A helical protein surface that mixes exposed hydrophobic side chains with acidic and basic ones poses a double problem: a binder has to cover the nonpolar patches without burying charges that have no partner. The site on the type II toxin-antitoxin system RelE/ParE family toxin from Mesorhizobium was of this kind, formed mostly by helices with a short stretch of strand alongside. The binder was a nanobody (VHH). All structures and changes in binding described here were computed, and none was measured.

Target sequence: MRRLIFAAQAETDLEAITEHIAKDNPFRAVTFLQELRSACFELRAMPERYSLIPRYQSSGIRRRVHDNYLIFFHVGTDTVEILHVLHGAMDYEQILFPGA

Starting nanobody: EVQLVESGGGLVQPGRSLTLSCAASGFTVSRSFMGWYRQAPGKQRELVALIIGERTDYADSVKGRFTISRDNAKNSIYLQMNSLRPEDTALYYCAKIPYAKRDVDPNDWDYWGQGTQVTVSS

Predicted complex (target, then binder):
Amino acid sequence: MRRLIFAAQAETDLEAITEHIAKDNPFRAVTFLQELRSACFELRAMPERYSLIPRYQSSGIRRRVHDNYLIFFHVGTDTVEILHVLHGAMDYEQILFPGA
Amino acid sequence: EVQLVESGGGLVQPGRSLTLSCAASGFTVSRSFMGWYRQAPGKQRELVALIIGERTDYADSVKGRFTISRDNAKNSIYLQMNSLRPEDTALYYCAKIPYAKRDVDPNDWDYWGQGTQVTVSS
């Protein structure tokens, strides 16, 4: 079982998502954060079942859908690193691959 | 070395009030997602009140009776409990709710104090 780690920008993403939801519904913000935490933690098992990003397969970055959000991660030898958690409607390719 | 120390619990009659306190160390409460949970014997821990930034929210069972607040200078949060009822009897926990943690089961990510007992009885 690989170790789960979070990049600094992924922690910032989770904070932003949680604070956005909390503007209207702080209780839902907590339960949604728990859902995202669980979805990230599950990636330690069989992480390669999740697809690479179609136009950026050489990056090695994979994604998992949770509700309207995408969890972007990289599978290392002993780790799964969460790189970003972004709303599916965002221009996430610009965020992940700036200048490409 | 996040630490949370609850105090202010006790035995009170129905209709009375209590103020719970939670002193935090190892982090800054003003920049944290904080809450109060409670657990009655034989029941699951339930969320009672939350504070993040200037926003607060409450479980339906306590709305209008309980108020969460924060004192940034003392790095503390409080729960003012008014019109207490026997069903409010529980062990009350202060919690810090982190956005992420490494290598920890999601059920163990939150930080908790030891709790303070509130007993509402005739």

Residues were numbered sequentially along each chain, without an antibody scheme. In the starting model, the binder's framework residue L47 and CDR2 residues L50, D57 and A59 gathered around target F27, while F33 in CDR1 lay against target T18, A29 and V30. CDR3 reached across the helices to target R3, L4 and F6 on the strand. Each mutant was made from and compared with the reference, meaning the best design up to that point, initially the starting nanobody.

Y99→R/R102→Y, both in CDR3, ranked far lower than the reference. Binder Y99 had rested against target L14, E15, T18 and L33, while R102 had touched target I5 and sat near the like charge of target R3. The mutant could not be placed reliably on the toxin. Putting a charge where an aromatic ring had met two leucines plausibly outweighed any relief of repulsion, although the two mutations were not separated.

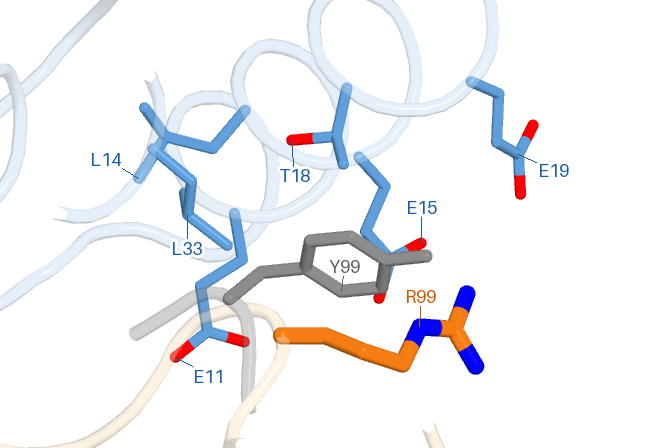
Y99→R, with the old side chain in gray, the new one in orange and target residues including L14, E15, T18 and L33 in blue. In every panel, a dashed line is a polar contact in that particular model; the description keeps to bonds found in a majority of the models.

D57→G/A100→V scored below the reference. In CDR2, D57 had lain against target P26 and F27 and hydrogen-bonded to the F27 backbone; glycine lost that bond and only grazed the pair. In CDR3, valine met target F6 and E11 just as alanine had. The contacts therefore pointed to the glycine as the likelier cause.

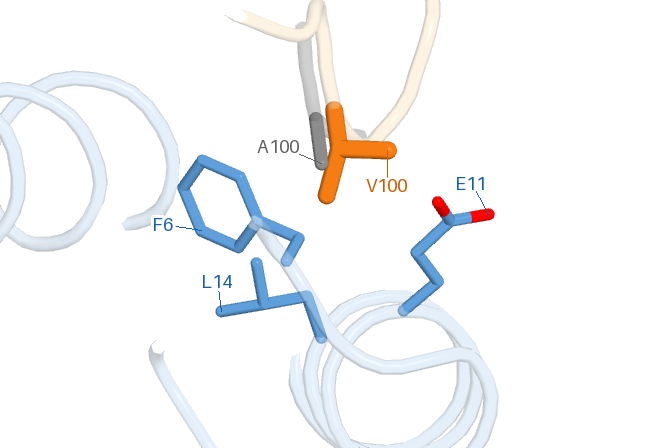
A100→V beside target F6, E11 and L14.

Y99→N was predicted to be damaging. Asparagine kept none of the tyrosine's contacts with target L14, E15, T18 and L33, probably being too short and polar for that patch. The effect spread: binder P98 lost its backbone hydrogen bond to target R37, and binder F33 left target A29 and V30 for E19. A new contact between binder I52 and target A22 did not make up the difference.

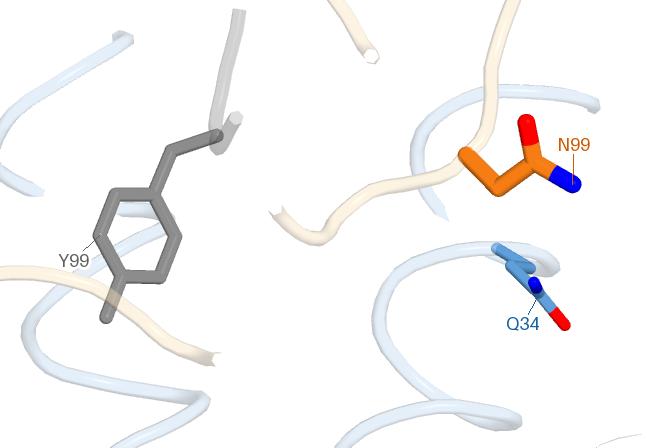
Y99→N with target Q34, the old binder laid onto the new pose.

With D57→I, the modelled interface deteriorated sharply. No dependable binding arrangement emerged, so the new contacts could not be read. Isoleucine's side chain cannot accept the hydrogen bond that aspartate took from the backbone of target F27, which suggested that this polar link mattered despite its nonpolar surroundings.

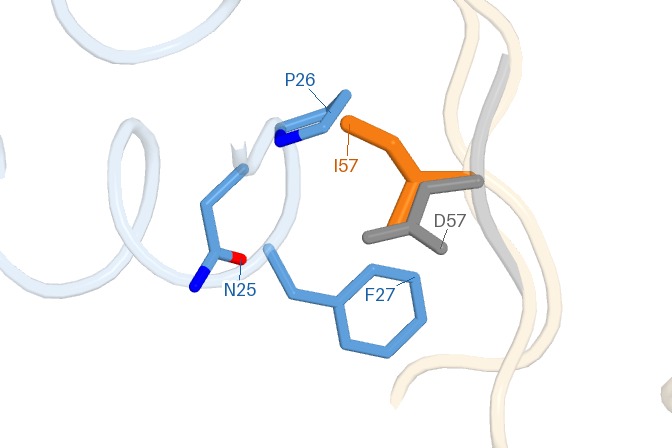
D57→I near target N25, P26 and F27, the mutant laid onto the earlier design's pose.

The CDR3 pair R102→D/P106→H scored far below the reference. Reversing the charge near target R3 looked reasonable on electrostatic grounds, but the mutant also replaced a proline that had fitted against target R37, S38 and F41. Histidine may have crowded that helix or changed the loop's shape. With no trustworthy model of the complex, neither mutation could be singled out.

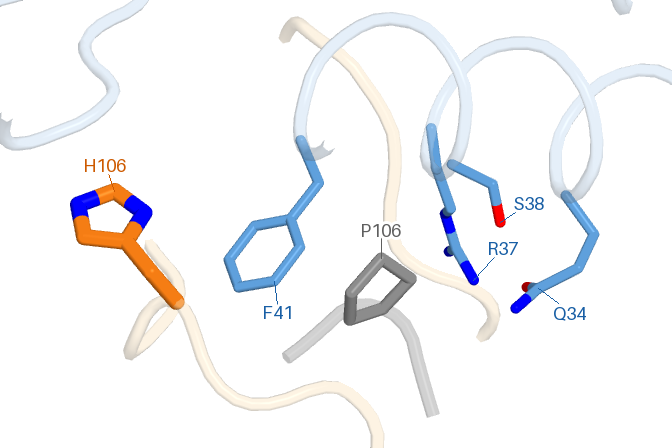
P106→H near target Q34, R37, S38 and F41, the mutant laid onto the earlier design's pose.

D110→W, late in CDR3, was predicted to be tolerated, with no clear gain, and was not kept. The aspartate's salt bridge to target R37 gave way to tryptophan packing against target Q34, and neighbouring binder W109 picked up target F41. The added packing apparently offset the lost charge pair.

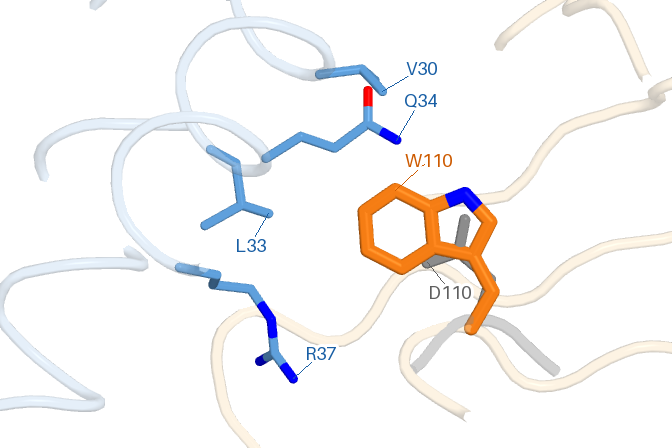
D110→W with target V30, L33, Q34 and R37.

F33→N/A59→M ranked lower than the reference. Asparagine in CDR1 found no lasting partner where phenylalanine had covered target T18, A29 and V30, whereas methionine in CDR2 stayed on target F27. The nanobody shifted, bringing its L47 onto target V30 and its P106 onto target F6, but separating its R55, D57 and Y99 from target K23, P26 and L14, respectively. Loss of nonpolar surface at binder position 33 was a likely cause, though the longer methionine may have contributed.

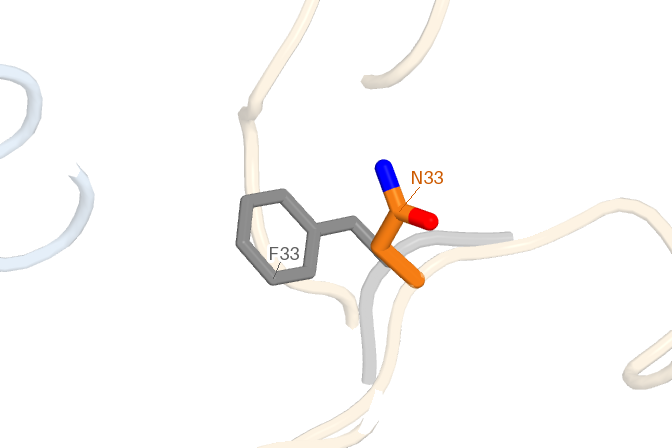
F33→N, the old binder laid onto the new pose, with no target residue near enough to be drawn.

D57→F was expected to reduce affinity greatly. As with isoleucine, the prediction did not settle on a credible complex. An aromatic ring might seem a natural partner for target P26 and F27, but it adds bulk and cannot reproduce the aspartate's hydrogen bond to the backbone, either of which could have accounted for the result.

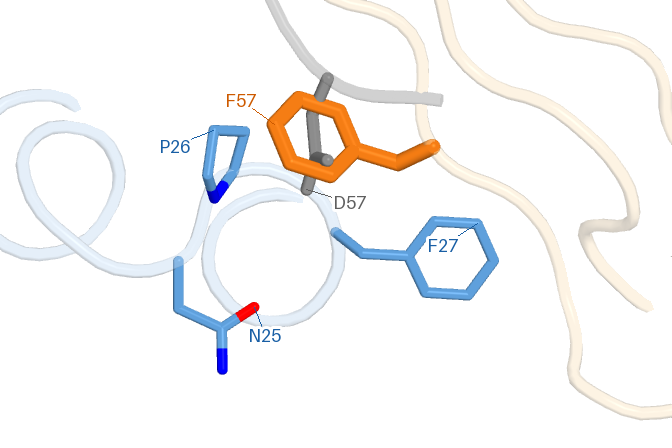
D57→F beside target N25, P26 and F27.

F33→I ranked far higher and became the reference. Phenylalanine had pressed against target T18, A29 and V30, whereas isoleucine only brushed target T18, V30 and L33; elsewhere, binder R55 gained a contact with target A22. These contacts alone did not explain so large a gain. One possibility was that a smaller side chain, still hydrophobic, let the surrounding loops sit more comfortably on the helices.

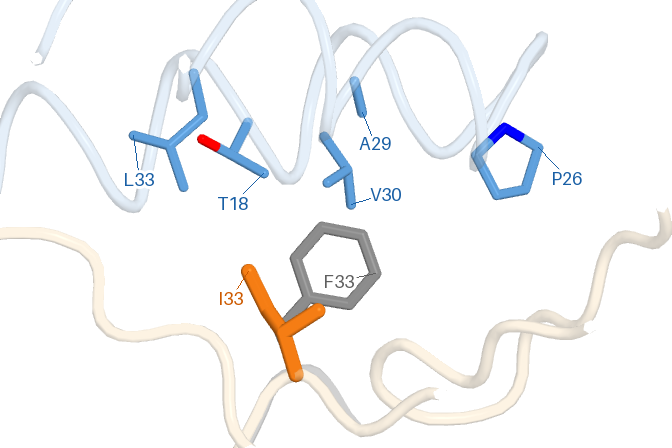
F33→I among target T18, P26, A29, V30 and L33.

G53→R/A100→V was predicted to be advantageous, and both mutations were carried forward alongside I33. Glycine in CDR2 had made no steady contact, while arginine reached target E19, lying against it and forming a salt bridge. Valine again kept alanine's partners, target F6 and E11, and binder D103 lost its contact with target R3 and its hydrogen bond to the backbone of target L4. The new charge pair was the more evident explanation, but neither mutation was tested alone.

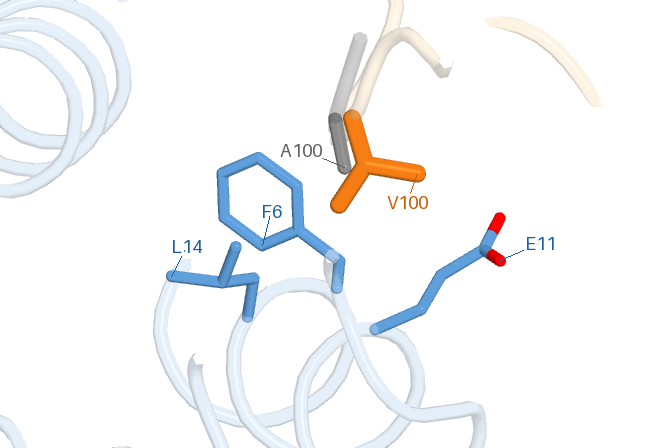
A100→V with target F6, E11 and L14.

W109→F, in CDR3, scored about level with the new reference and was not adopted. Phenylalanine touched target F6, R37 and F41, as tryptophan had, so a single ring seemed sufficient for this partly aromatic patch.

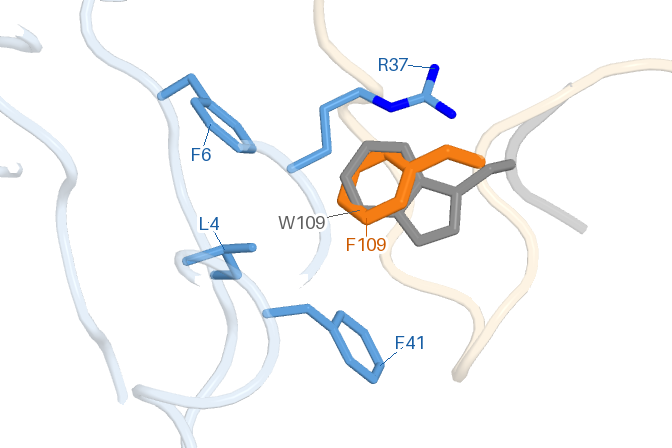
W109→F against target L4, F6, R37 and F41.

W109→L also left the ranking essentially unchanged, and tryptophan stayed. Leucine gave up target F6 but retained target R37 and F41, and its backbone hydrogen-bonded to that arginine. Binder R53 gained a salt bridge to target E15, while binder P106 came away from target F41. Aromaticity thus appeared dispensable here, although the new polar contacts may have compensated for reduced packing.

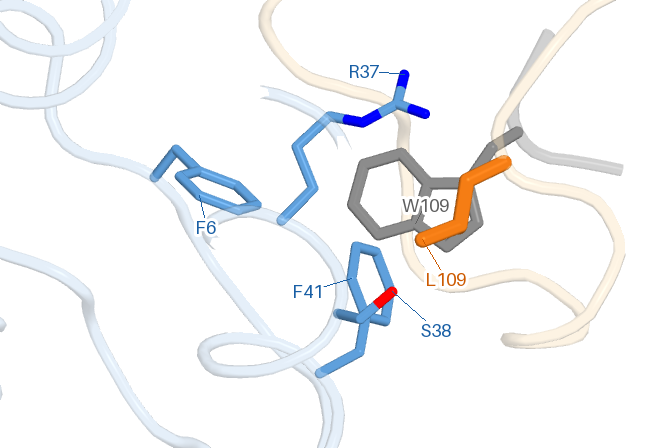
W109→L against target F6, R37, S38 and F41.

I33→T/Y58→G was predicted to be severely damaging. Of isoleucine's light contacts with target T18, V30 and L33, threonine kept only V30. At position 58 in CDR2, tyrosine and glycine alike merely skimmed target F27. Such modest contact changes did not account for the size of the drop. A hydroxyl in a nonpolar spot, a loosening of CDR2 by glycine, or both could have been responsible.

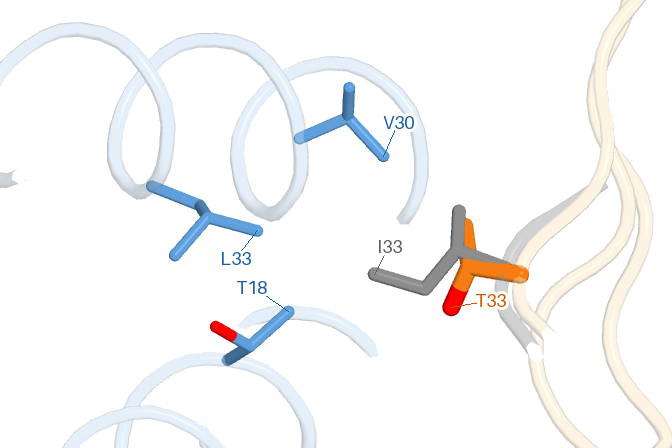
I33→T near target T18, V30 and L33.

I33→N, on its own, ranked far below the reference. Asparagine exchanged the isoleucine's light, mostly nonpolar contacts for a hydrogen bond to target E19. Binder L47, I52 and P98 gained packing, but the hydrogen bonds from binder D57 to target F27 and from binder P98 to target R37 disappeared, as did the contact of binder R55 with target A22. A polar residue here seemed to find its own partner at the expense of the wider interface.

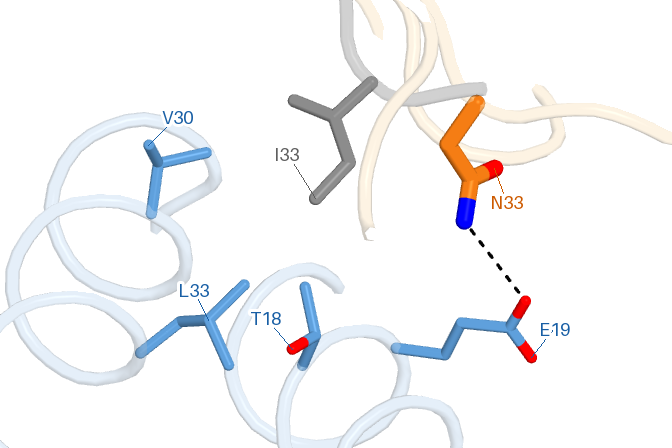
I33→N with target T18, E19, V30 and L33.

D57→L was expected to reduce affinity. Leucine still lay against target P26 and F27, but without the hydrogen bond. Binder L50 lost both of those residues and binder A59 lost target F27, while binder I52 gained target P26. The aspartate's bond may therefore have helped to align its hydrophobic neighbours.

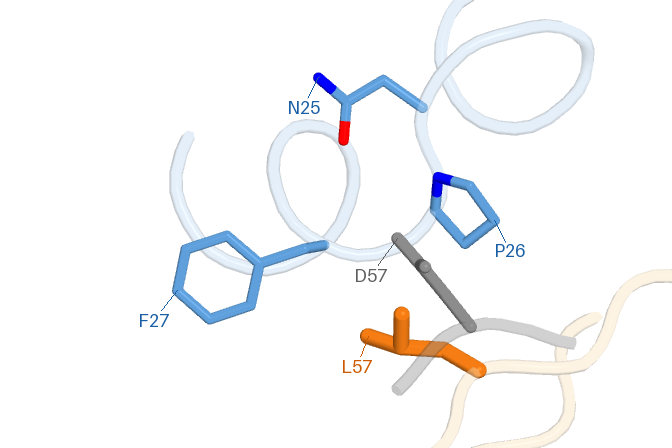
D57→L next to target N25, P26 and F27.

The modelled interface also deteriorated with D57→T. Threonine preserved the packing against target P26 and F27, yet its hydroxyl did not take over the backbone bond. CDR2 contacts rearranged: L50 left target P26, I52 moved from target A22 to P26, and R55 formed a salt bridge with target E19. Being small and polar was apparently not enough without the reach or charge of the carboxylate.

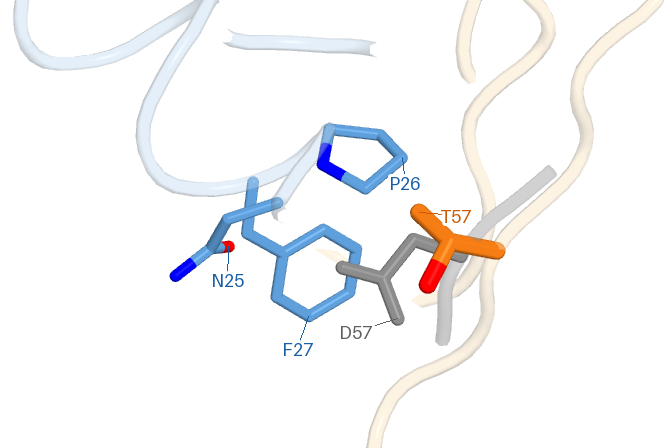
D57→T next to target N25, P26 and F27.

P106→S scored above the reference and replaced it. By this stage the proline's packing was confined to target F41, which serine hardly reached. The new contacts appeared next door, where binder N107 hydrogen-bonded to target S38 and settled against target S38 and F41. Removing the proline's backbone constraint plausibly allowed CDR3 to present that asparagine to the helix.

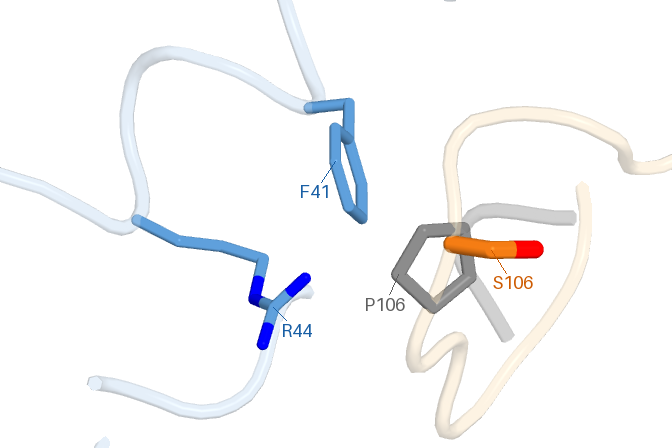
P106→S with target F41 and R44.

R55→K, in CDR2, ranked about the same as this reference, which was retained. Arginine had rested on target A22 and K23 and hydrogen-bonded to the K23 backbone, whereas lysine made only glancing contact with target A22, K23 and P26. The arginine's interactions seemed to add little, a reminder that modelled hydrogen bonds differ in value.

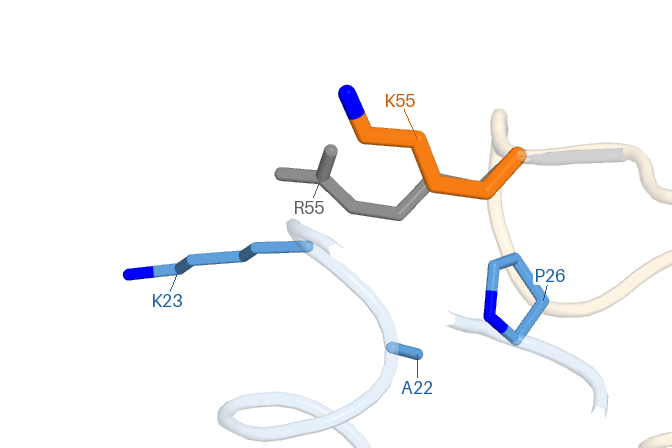
R55→K beside target A22, K23 and P26.

The best design overall carried F33→I/G53→R/A100→V/P106→S. It ranked far higher than the starting nanobody, and its interface was predicted with confidence.

Final nanobody: EVQLVESGGGLVQPGRSLTLSCAASGFTVSRSIMGWYRQAPGKQRELVALIIRERTDYADSVKGRFTISRDNAKNSIYLQMNSLRPEDTALYYCAKIPYVKRDVDSNDWDYWGQGTQVTVSS

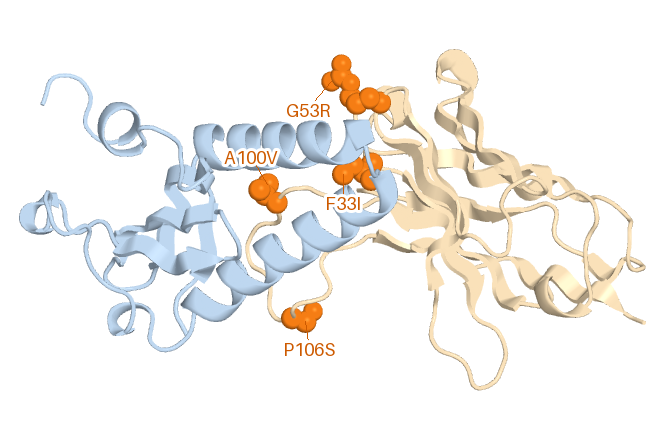
The whole final complex, with the target in pale blue, the binder in pale orange and the side chains that differ from the start as orange spheres.

Taken together, the predictions favored a binder that surrounded target P26, F27 and V30 with nonpolar side chains, supplied here by L47, L50, A59 and I97, and held the target's F27 backbone through an aspartate at position 57. They favored a compact hydrophobic residue at binder position 33, with isoleucine well ahead of phenylalanine, and tyrosine at 99 across target L14, E15, T18 and L33. Arginine at 53, facing target E19, was favored in combination with valine at 100, and so was serine at 106, which came with binder N107 engaging target S38 and F41.

The models left latitude at binder position 109 for tryptophan, phenylalanine or leucine, at 55 for arginine or lysine, and, in the starting design, at 110 for aspartate or tryptophan. The like-charge approach of binder R102 to target R3 remained an open question, since that residue was only ever changed together with another. What the predictions argued against was a polar residue at binder position 33, a short polar or charged replacement for Y99, and giving up the D57 hydrogen bond, even for a side chain that still covered the same surface.